Engineer: What is the target?

Analyst: A head-tail connector protein from Sphingobium sp. JS3065, possibly just one domain of it. All structures and binding changes here are computed, with no measurement to confirm them.

Engineer: The target sequence is: MVALITTAEAKTQLGVLSDDQDATIALDAEMATDIVMGYIKKDAAEQEWTAETVPFRIKAAIILVLRALFFSDEGEPLSDAAKALLHRDRDPAVA

The starting binder, a nanobody numbered sequentially along its chain, is: QVQLVESGGGLVQAGGSLRLSCAASGFTISGGKAWWYRQAPGKEREWVAAILIGNGYTWYADSVKGRFTISRDNAKNTVYLQMNSLKPEDTAVYYCNVRKNYRGGEVEDYWGQGTQVTVSA

A model of the two together, with the target as the first chain:
């Protein structure tokens, strides 16, 4: 599995200051990436995406999923808000 | 009394199967994420599998993908690891972890005592 968000970025987004969950947060970041990339049916290596180059709509969706995976009383990790980021406003050139 | 208890370990021939159980008491597994780790003698503990309890998403380490299946039964408050096509390299003490993180920084982190799995050639 790959992560399109760094462990440091993940900790910031989760509000975690200590290092004692670093290994599991790194796995959570991979899991969140896996859910998002599976939804859009793209492969990070084929897109040549890294944590530094991934489009921020995709990274924002990964962050929302990460928070839902991490916090225990969250519902479905792939929320309507996360899906909305992944289904960017349609191109109005066809209108 | 709050605890997790692993069971189902033992000695098995290569190619065989075992089913591990991780039964929780004193707290509910729902709302959390469960993990299986393993540790062979003289090695660092390594992650094996994870499940998001509420909706059943699962993830596996590459070394076990396709051979191991993590699952849960919320009514029995129990997490499982079905291990098929076992190899001598799978020999380890297997540990179950249930973790809940809350907004505001509280963490509930439960570990079992481990169950020994030994796979003979």
């Amino acid at each position: 599995m790959v992560a399109l968000i760094t462990t440091a970025e993940a900790k910031t987004q989760l509000g975690v200051l200590s290092d004692d969950q670093d290994a599991t947060i790194a796995l959570d970041a991979e899991m969140a990436t896996d859910i998002v990339m599976g939804y859009i049916k793209k492969d990070a290596a084929e897109q040549e995406w890294t944590a530094e180059t991934v489009p921020f709509r995709i990274k924002a969706a990964i962050i929302l999923v990460l928070r839902a995976l991490f916090f225990s009383d969250e519902g479905e990790p792939l929320s309507d808000a996360a899906k909305a980021l992944l289904h960017r406003d349609r191109d109005p050139a066809v209108a | 009394q709050v605890q997790l208890v692993e069971s189902g370990g033992g000695l098995v021939q290569a190619g065989g199967s075992l089913r591990l159980s991780c039964a929780a008491s004193g707290f509910t597994i729902s709302g959390g994420k469960a993990w299986w780790y393993r540790q062979a003698p003289g090695k660092e503990r390594e992650w094996v599998a994870a499940i998001l309890i509420g909706n059943g998403y699962t993830w596996y380490a590459d070394s076990v993908k396709g051979r191991f299946t993590i699952s849960r039964d919320n009514a029995k408050n129990t997490v499982y690891l079905q291990m098929n096509s076992l190899k001598p390299e799978d020999t380890a003490v297997y540990y179950c972890n249930v973790r809940k993180n809350y907004r505001g920084g509280e963490v509930e982190d439960y570990w079992g005592q481990g169950t020994q799995v030994t796979v003979s050639a």

Where is the site?

Analyst: It spans helical target residues from T24 to I35 and R67 to F70, plus M1, Q21 and the loop from F71 to L78.

Engineer: Is the N101M variant, in the binder's CDR3, worse at binding than its parent, the starting design?

Analyst: Yes, it is predicted to be far worse. Methionine keeps the contact with target F70 and the backbone hydrogen bonds to S72, but loses asparagine's hydrogen bond to Q21, which probably matters.

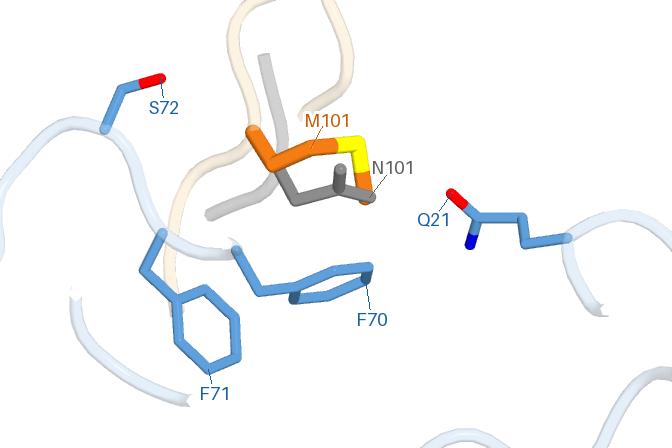
N101M near target Q21, F70 and S72, with the old side chain gray, the new one orange and target residues blue. Here and below, any dashes link polar atoms that lie close in one sampled model; the text follows the consensus of the predictions, so the two can differ.

Engineer: What's the verdict on Y57T in CDR2?

Analyst: Unfavourable, with weaker predicted binding. Tyrosine lies against target I35, E76 and P77 and hydrogen-bonds to E76. Threonine seems too short to hold any of them.

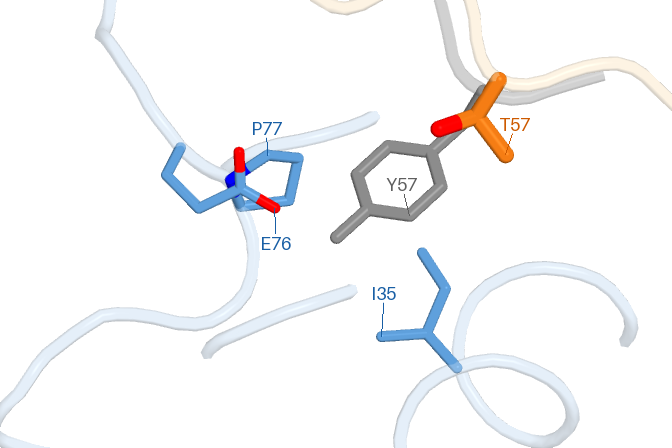
Y57T with target I35, E76 and P77.

Engineer: Does R103W in CDR3 make the binder stickier?

Analyst: No, it is modelled as less sticky. Tryptophan keeps the contact with target F71 and rests against R67, removing a pairing of positive charges, but gives up arginine's salt bridge to E74.

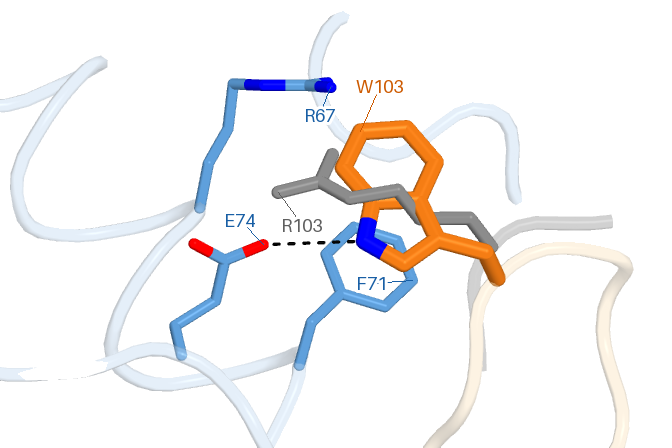
R103W with target R67, F71 and E74.

Engineer: Would you expect N101Y to destabilise the complex?

Analyst: Yes, it is likely greatly destabilised. The ring touches target F70, F71 and S72, but the hydrogen bonds to Q21 and S72 vanish, and binder R103 leaves F71.

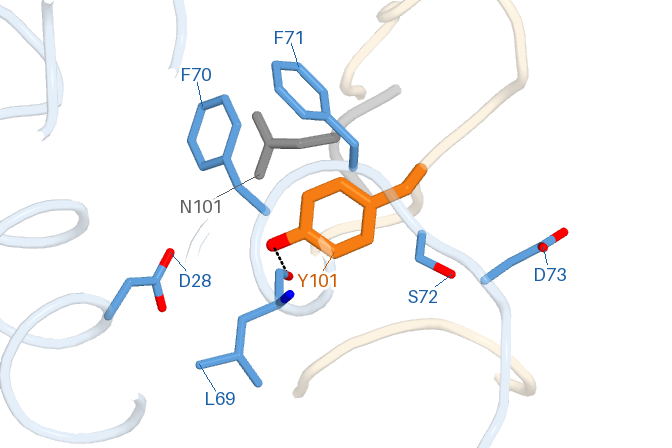
N101Y near target F70, F71 and S72, with the old binder overlaid on the new pose.

Engineer: Is R99L, also in CDR3, worse than the parent?

Analyst: No, it is predicted to be better, and becomes the parent. Arginine's hydrogen bond to target T24 gives way to leucine packing there. Threonine's methyl group may suit a nonpolar neighbour better than a flexible, charged one.

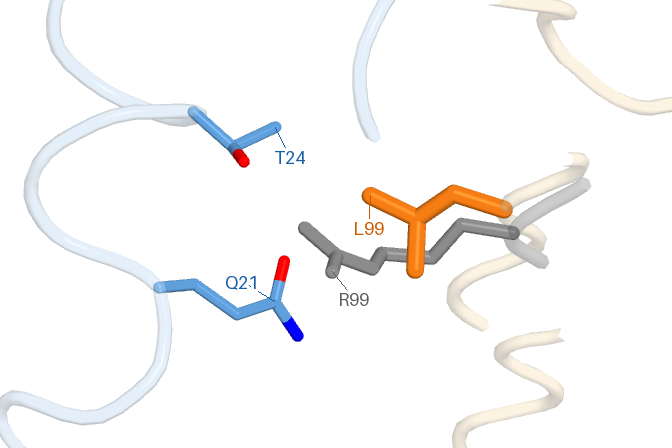
R99L with target Q21 and T24.

Engineer: How does A50L in CDR2 fare?

Analyst: Predicted binding is much weaker. Alanine only grazes target M31, whereas leucine presses against it. However, binder W35, W47 and L52 lose their contacts with M31, M1 and P77 respectively, suggesting crowding.

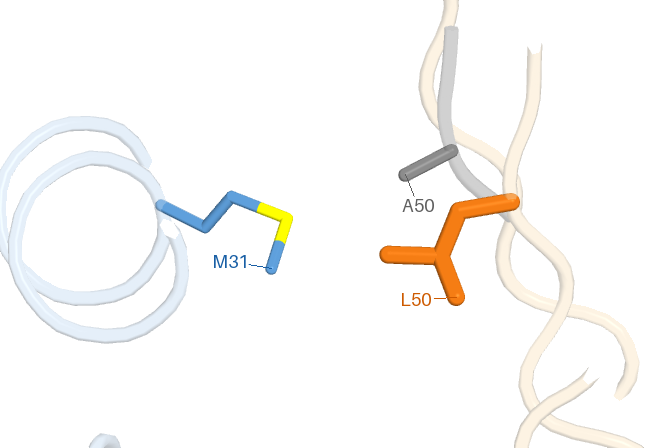
A50L with target M31.

Engineer: Does G31L in CDR1 add stickiness?

Analyst: No, it is modelled as about equally sticky. The backbone hydrogen bonds from binder G31 and N101 to target S72 disappear, but new bonds from K100 and N101 to the backbone of F71 and F70 may compensate.

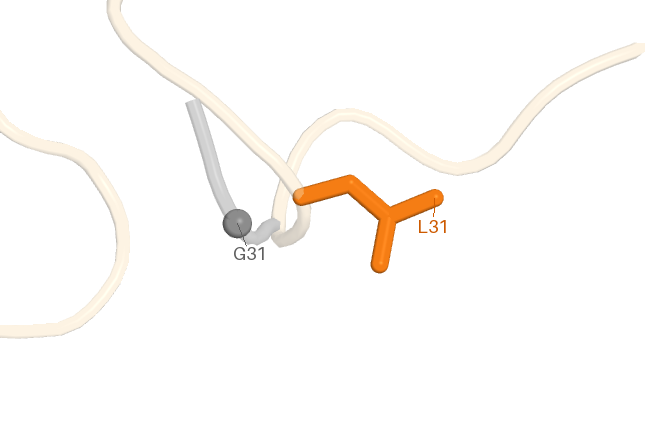
G31L, with no target residue close enough to draw.

Engineer: Would N101D destabilise the complex?

Analyst: Yes, severely, by prediction. No reliable pose emerges, so the contacts can't explain it. Aspartate is about asparagine's size, but adds a charge and lacks the amide's hydrogen-bond donor.

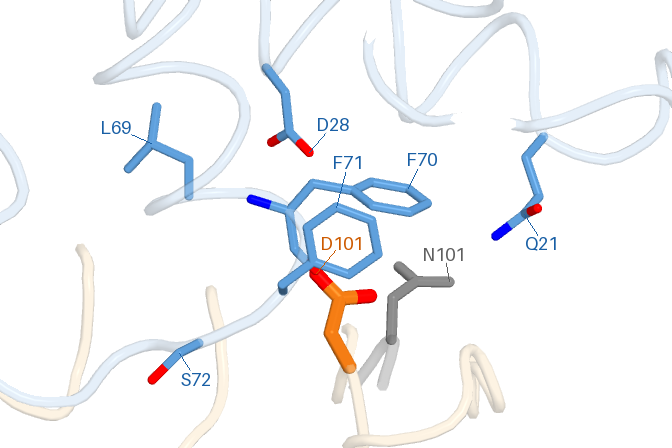
N101D with target Q21, F70 and S72.

Engineer: Is R103W worse on the parent carrying L99?

Analyst: No, here it is predicted to be roughly equivalent. Tryptophan again touches target R67 and F71, while the salt bridge it removes is now to D73. The contacts don't clearly explain the different outcome.

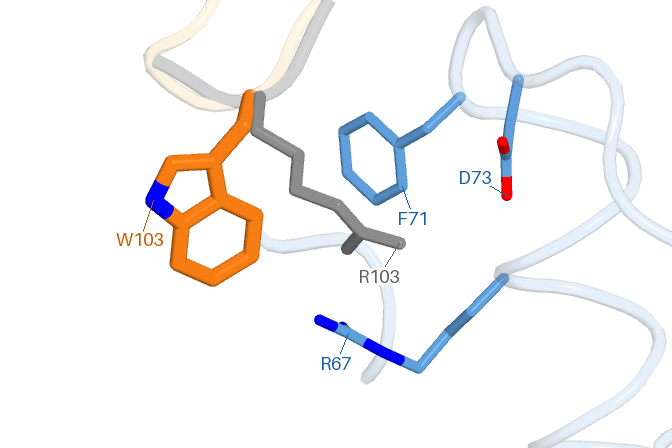
R103W with target R67, F71 and D73.

Engineer: What's the verdict on N55Q in CDR2?

Analyst: Favourable: predicted binding improves, and this variant becomes the parent. Asparagine only skims the target loop. Glutamine, a carbon longer, hydrogen-bonds to the backbone of G75 and nestles against G75 and P77, so reach probably helps. Binder G31 also gains a backbone bond with target D73.

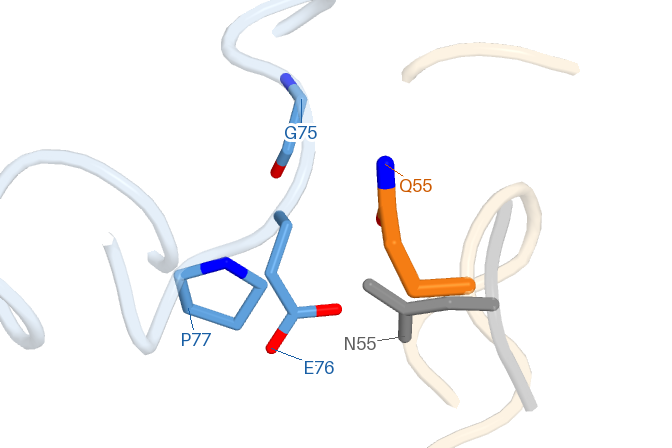
N55Q with target G75, E76 and P77.

Engineer: Does L99W make it stickier?

Analyst: No, less sticky in the model. Tryptophan trades target T24 for F70. Binder N101 and R103 gain contacts, but G31 loses its bonds to target S72 and D73, so the bulk may shift neighbouring loops.

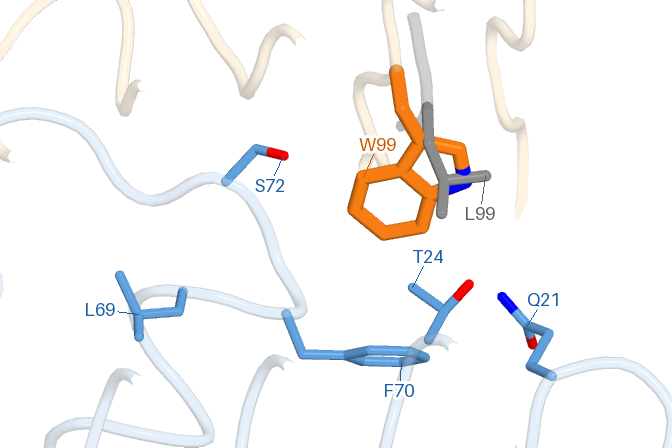
L99W with target T24, F70 and S72.

Engineer: Would you expect Y57F to destabilise the complex?

Analyst: Yes, the predicted loss is large. The ring still meets target I35 and P77, but without the hydroxyl it loses E76, pointing to that hydrogen bond as important.

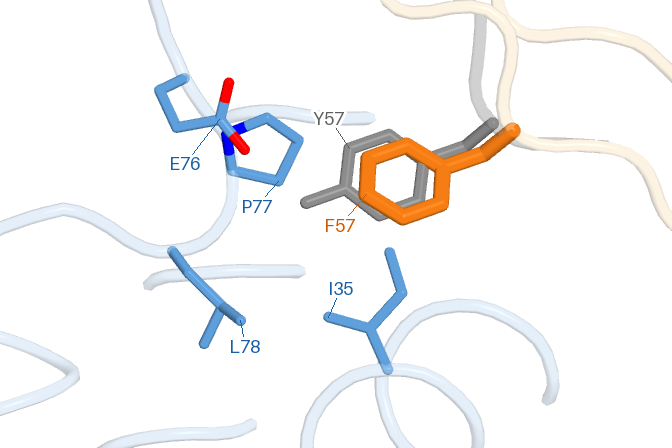
Y57F with target I35, E76 and P77.

Engineer: Is N101Y worse on the current parent?

Analyst: Yes, far worse by prediction. This time the backbone bonding to target S72 survives, and the ring touches F70 and F71. The missing bond to Q21 is the likely common cause.

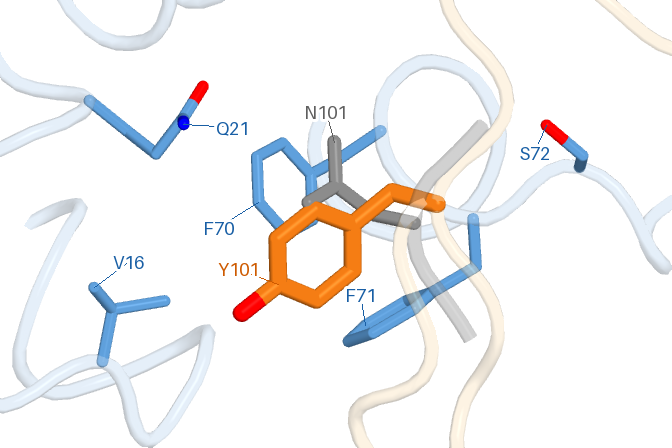
N101Y with target Q21, F70, F71 and S72.

Engineer: And the verdict on G32D in CDR1?

Analyst: Neutral, with predicted binding about unchanged. Either residue only brushes target S72. Binder G31 loses its backbone bonds, perhaps offset by a new salt bridge from R103 to target D73.

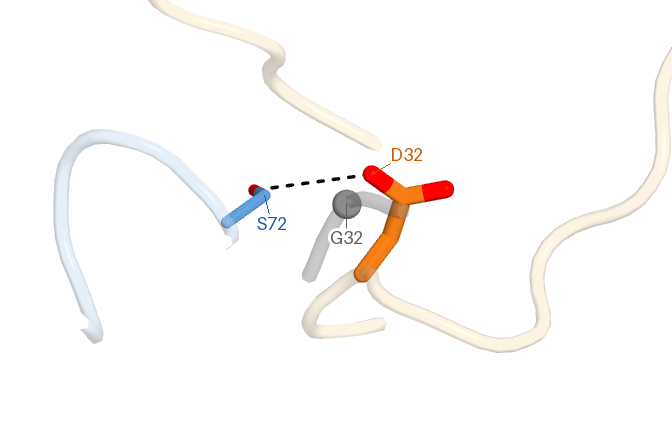
G32D with target S72.

Engineer: Does L99I make the binder stickier?

Analyst: No, it is expected to be less sticky. Isoleucine loses target T24 and scarcely reaches Q21. It is similarly hydrophobic but branches nearer the backbone, so shape seems to matter.

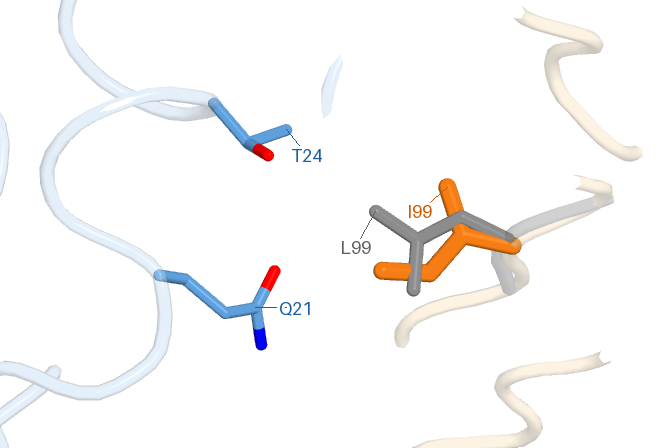
L99I with target Q21 and T24.

Engineer: Would Q55D destabilise the complex?

Analyst: Yes, it is likely much less stable. Aspartate loses the contacts with target G75 and P77 and puts a negative charge beside E76, where repulsion is plausible.

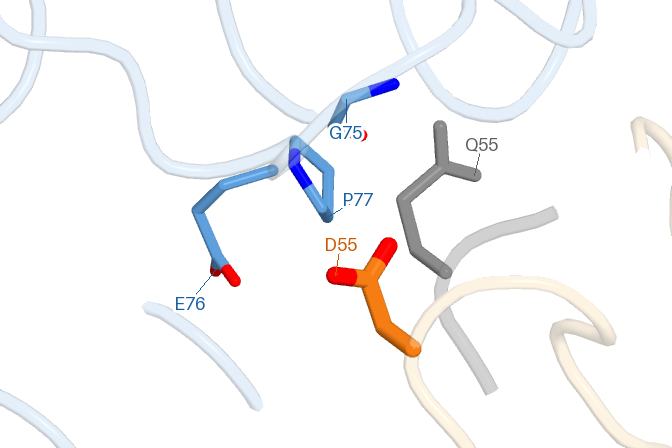
Q55D with target G75, E76 and P77.

Engineer: Is W59H in CDR2 worse than the parent?

Analyst: Yes, it is predicted to be far worse. Tryptophan covers target M1, M31, D34, I35 and L69 and hydrogen-bonds to D34. Histidine touches L27 and M31 and bonds to E30 instead, apparently too small to cover the patch. Binder K33 also loses its bond to the target's L69 backbone.

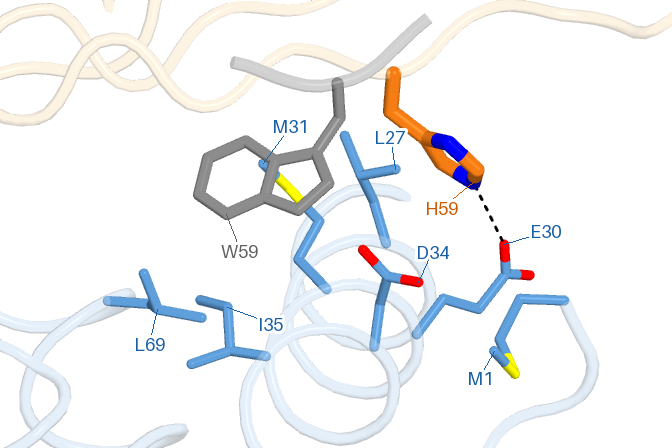
W59H with target L27, E30, M31, D34, I35 and L69.

Engineer: What's the verdict on Y57L?

Analyst: Unfavourable, with weaker computed binding. Leucine hardly touches target I35 and loses E76 and P77. Like threonine and phenylalanine, it fails to bond to E76, though the contacts don't explain why phenylalanine costs most.

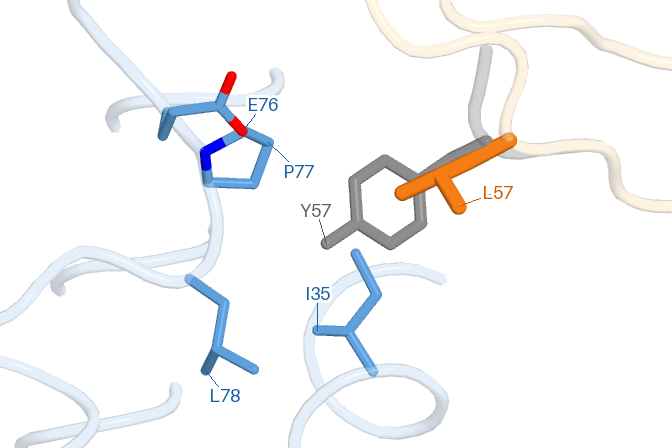
Y57L with target I35, E76 and P77.

Engineer: Which design is best overall?

Analyst: The one carrying R99L and N55Q, predicted to bind far better than the start, with a confidently modelled interface. Its sequence is: QVQLVESGGGLVQAGGSLRLSCAASGFTISGGKAWWYRQAPGKEREWVAAILIGQGYTWYADSVKGRFTISRDNAKNTVYLQMNSLKPEDTAVYYCNVLKNYRGGEVEDYWGQGTQVTVSA

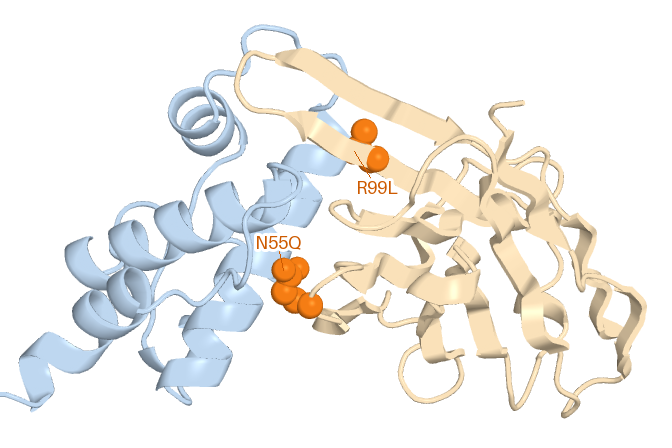
The final complex, with the target pale blue, the binder pale orange and the side chains at substitutions N55Q and R99L as orange spheres.

Engineer: So what does this target want from a binder?

Analyst: The predictions favour close packing with well-placed hydrogen bonds. Keep binder W59 over the target's M31 and I35 patch, Y57 with its hydroxyl at E76, and N101 with its amide at Q21. They favour leucine at 99 against T24, and a neutral amide at 55 long enough to reach G75. Binder K33, paired with target D28, and W35, W47 and L52 also carry the modelled interface, though their importance is untested.

Binder positions 31 and 32 tolerate the substitutions tried, while tryptophan at 103 is at best neutral. The predictions argue against added bulk at 50, tryptophan or isoleucine at 99, negative charge at 55, and trading the hydrogen bonds of 57 or 101 for hydrophobic contact alone.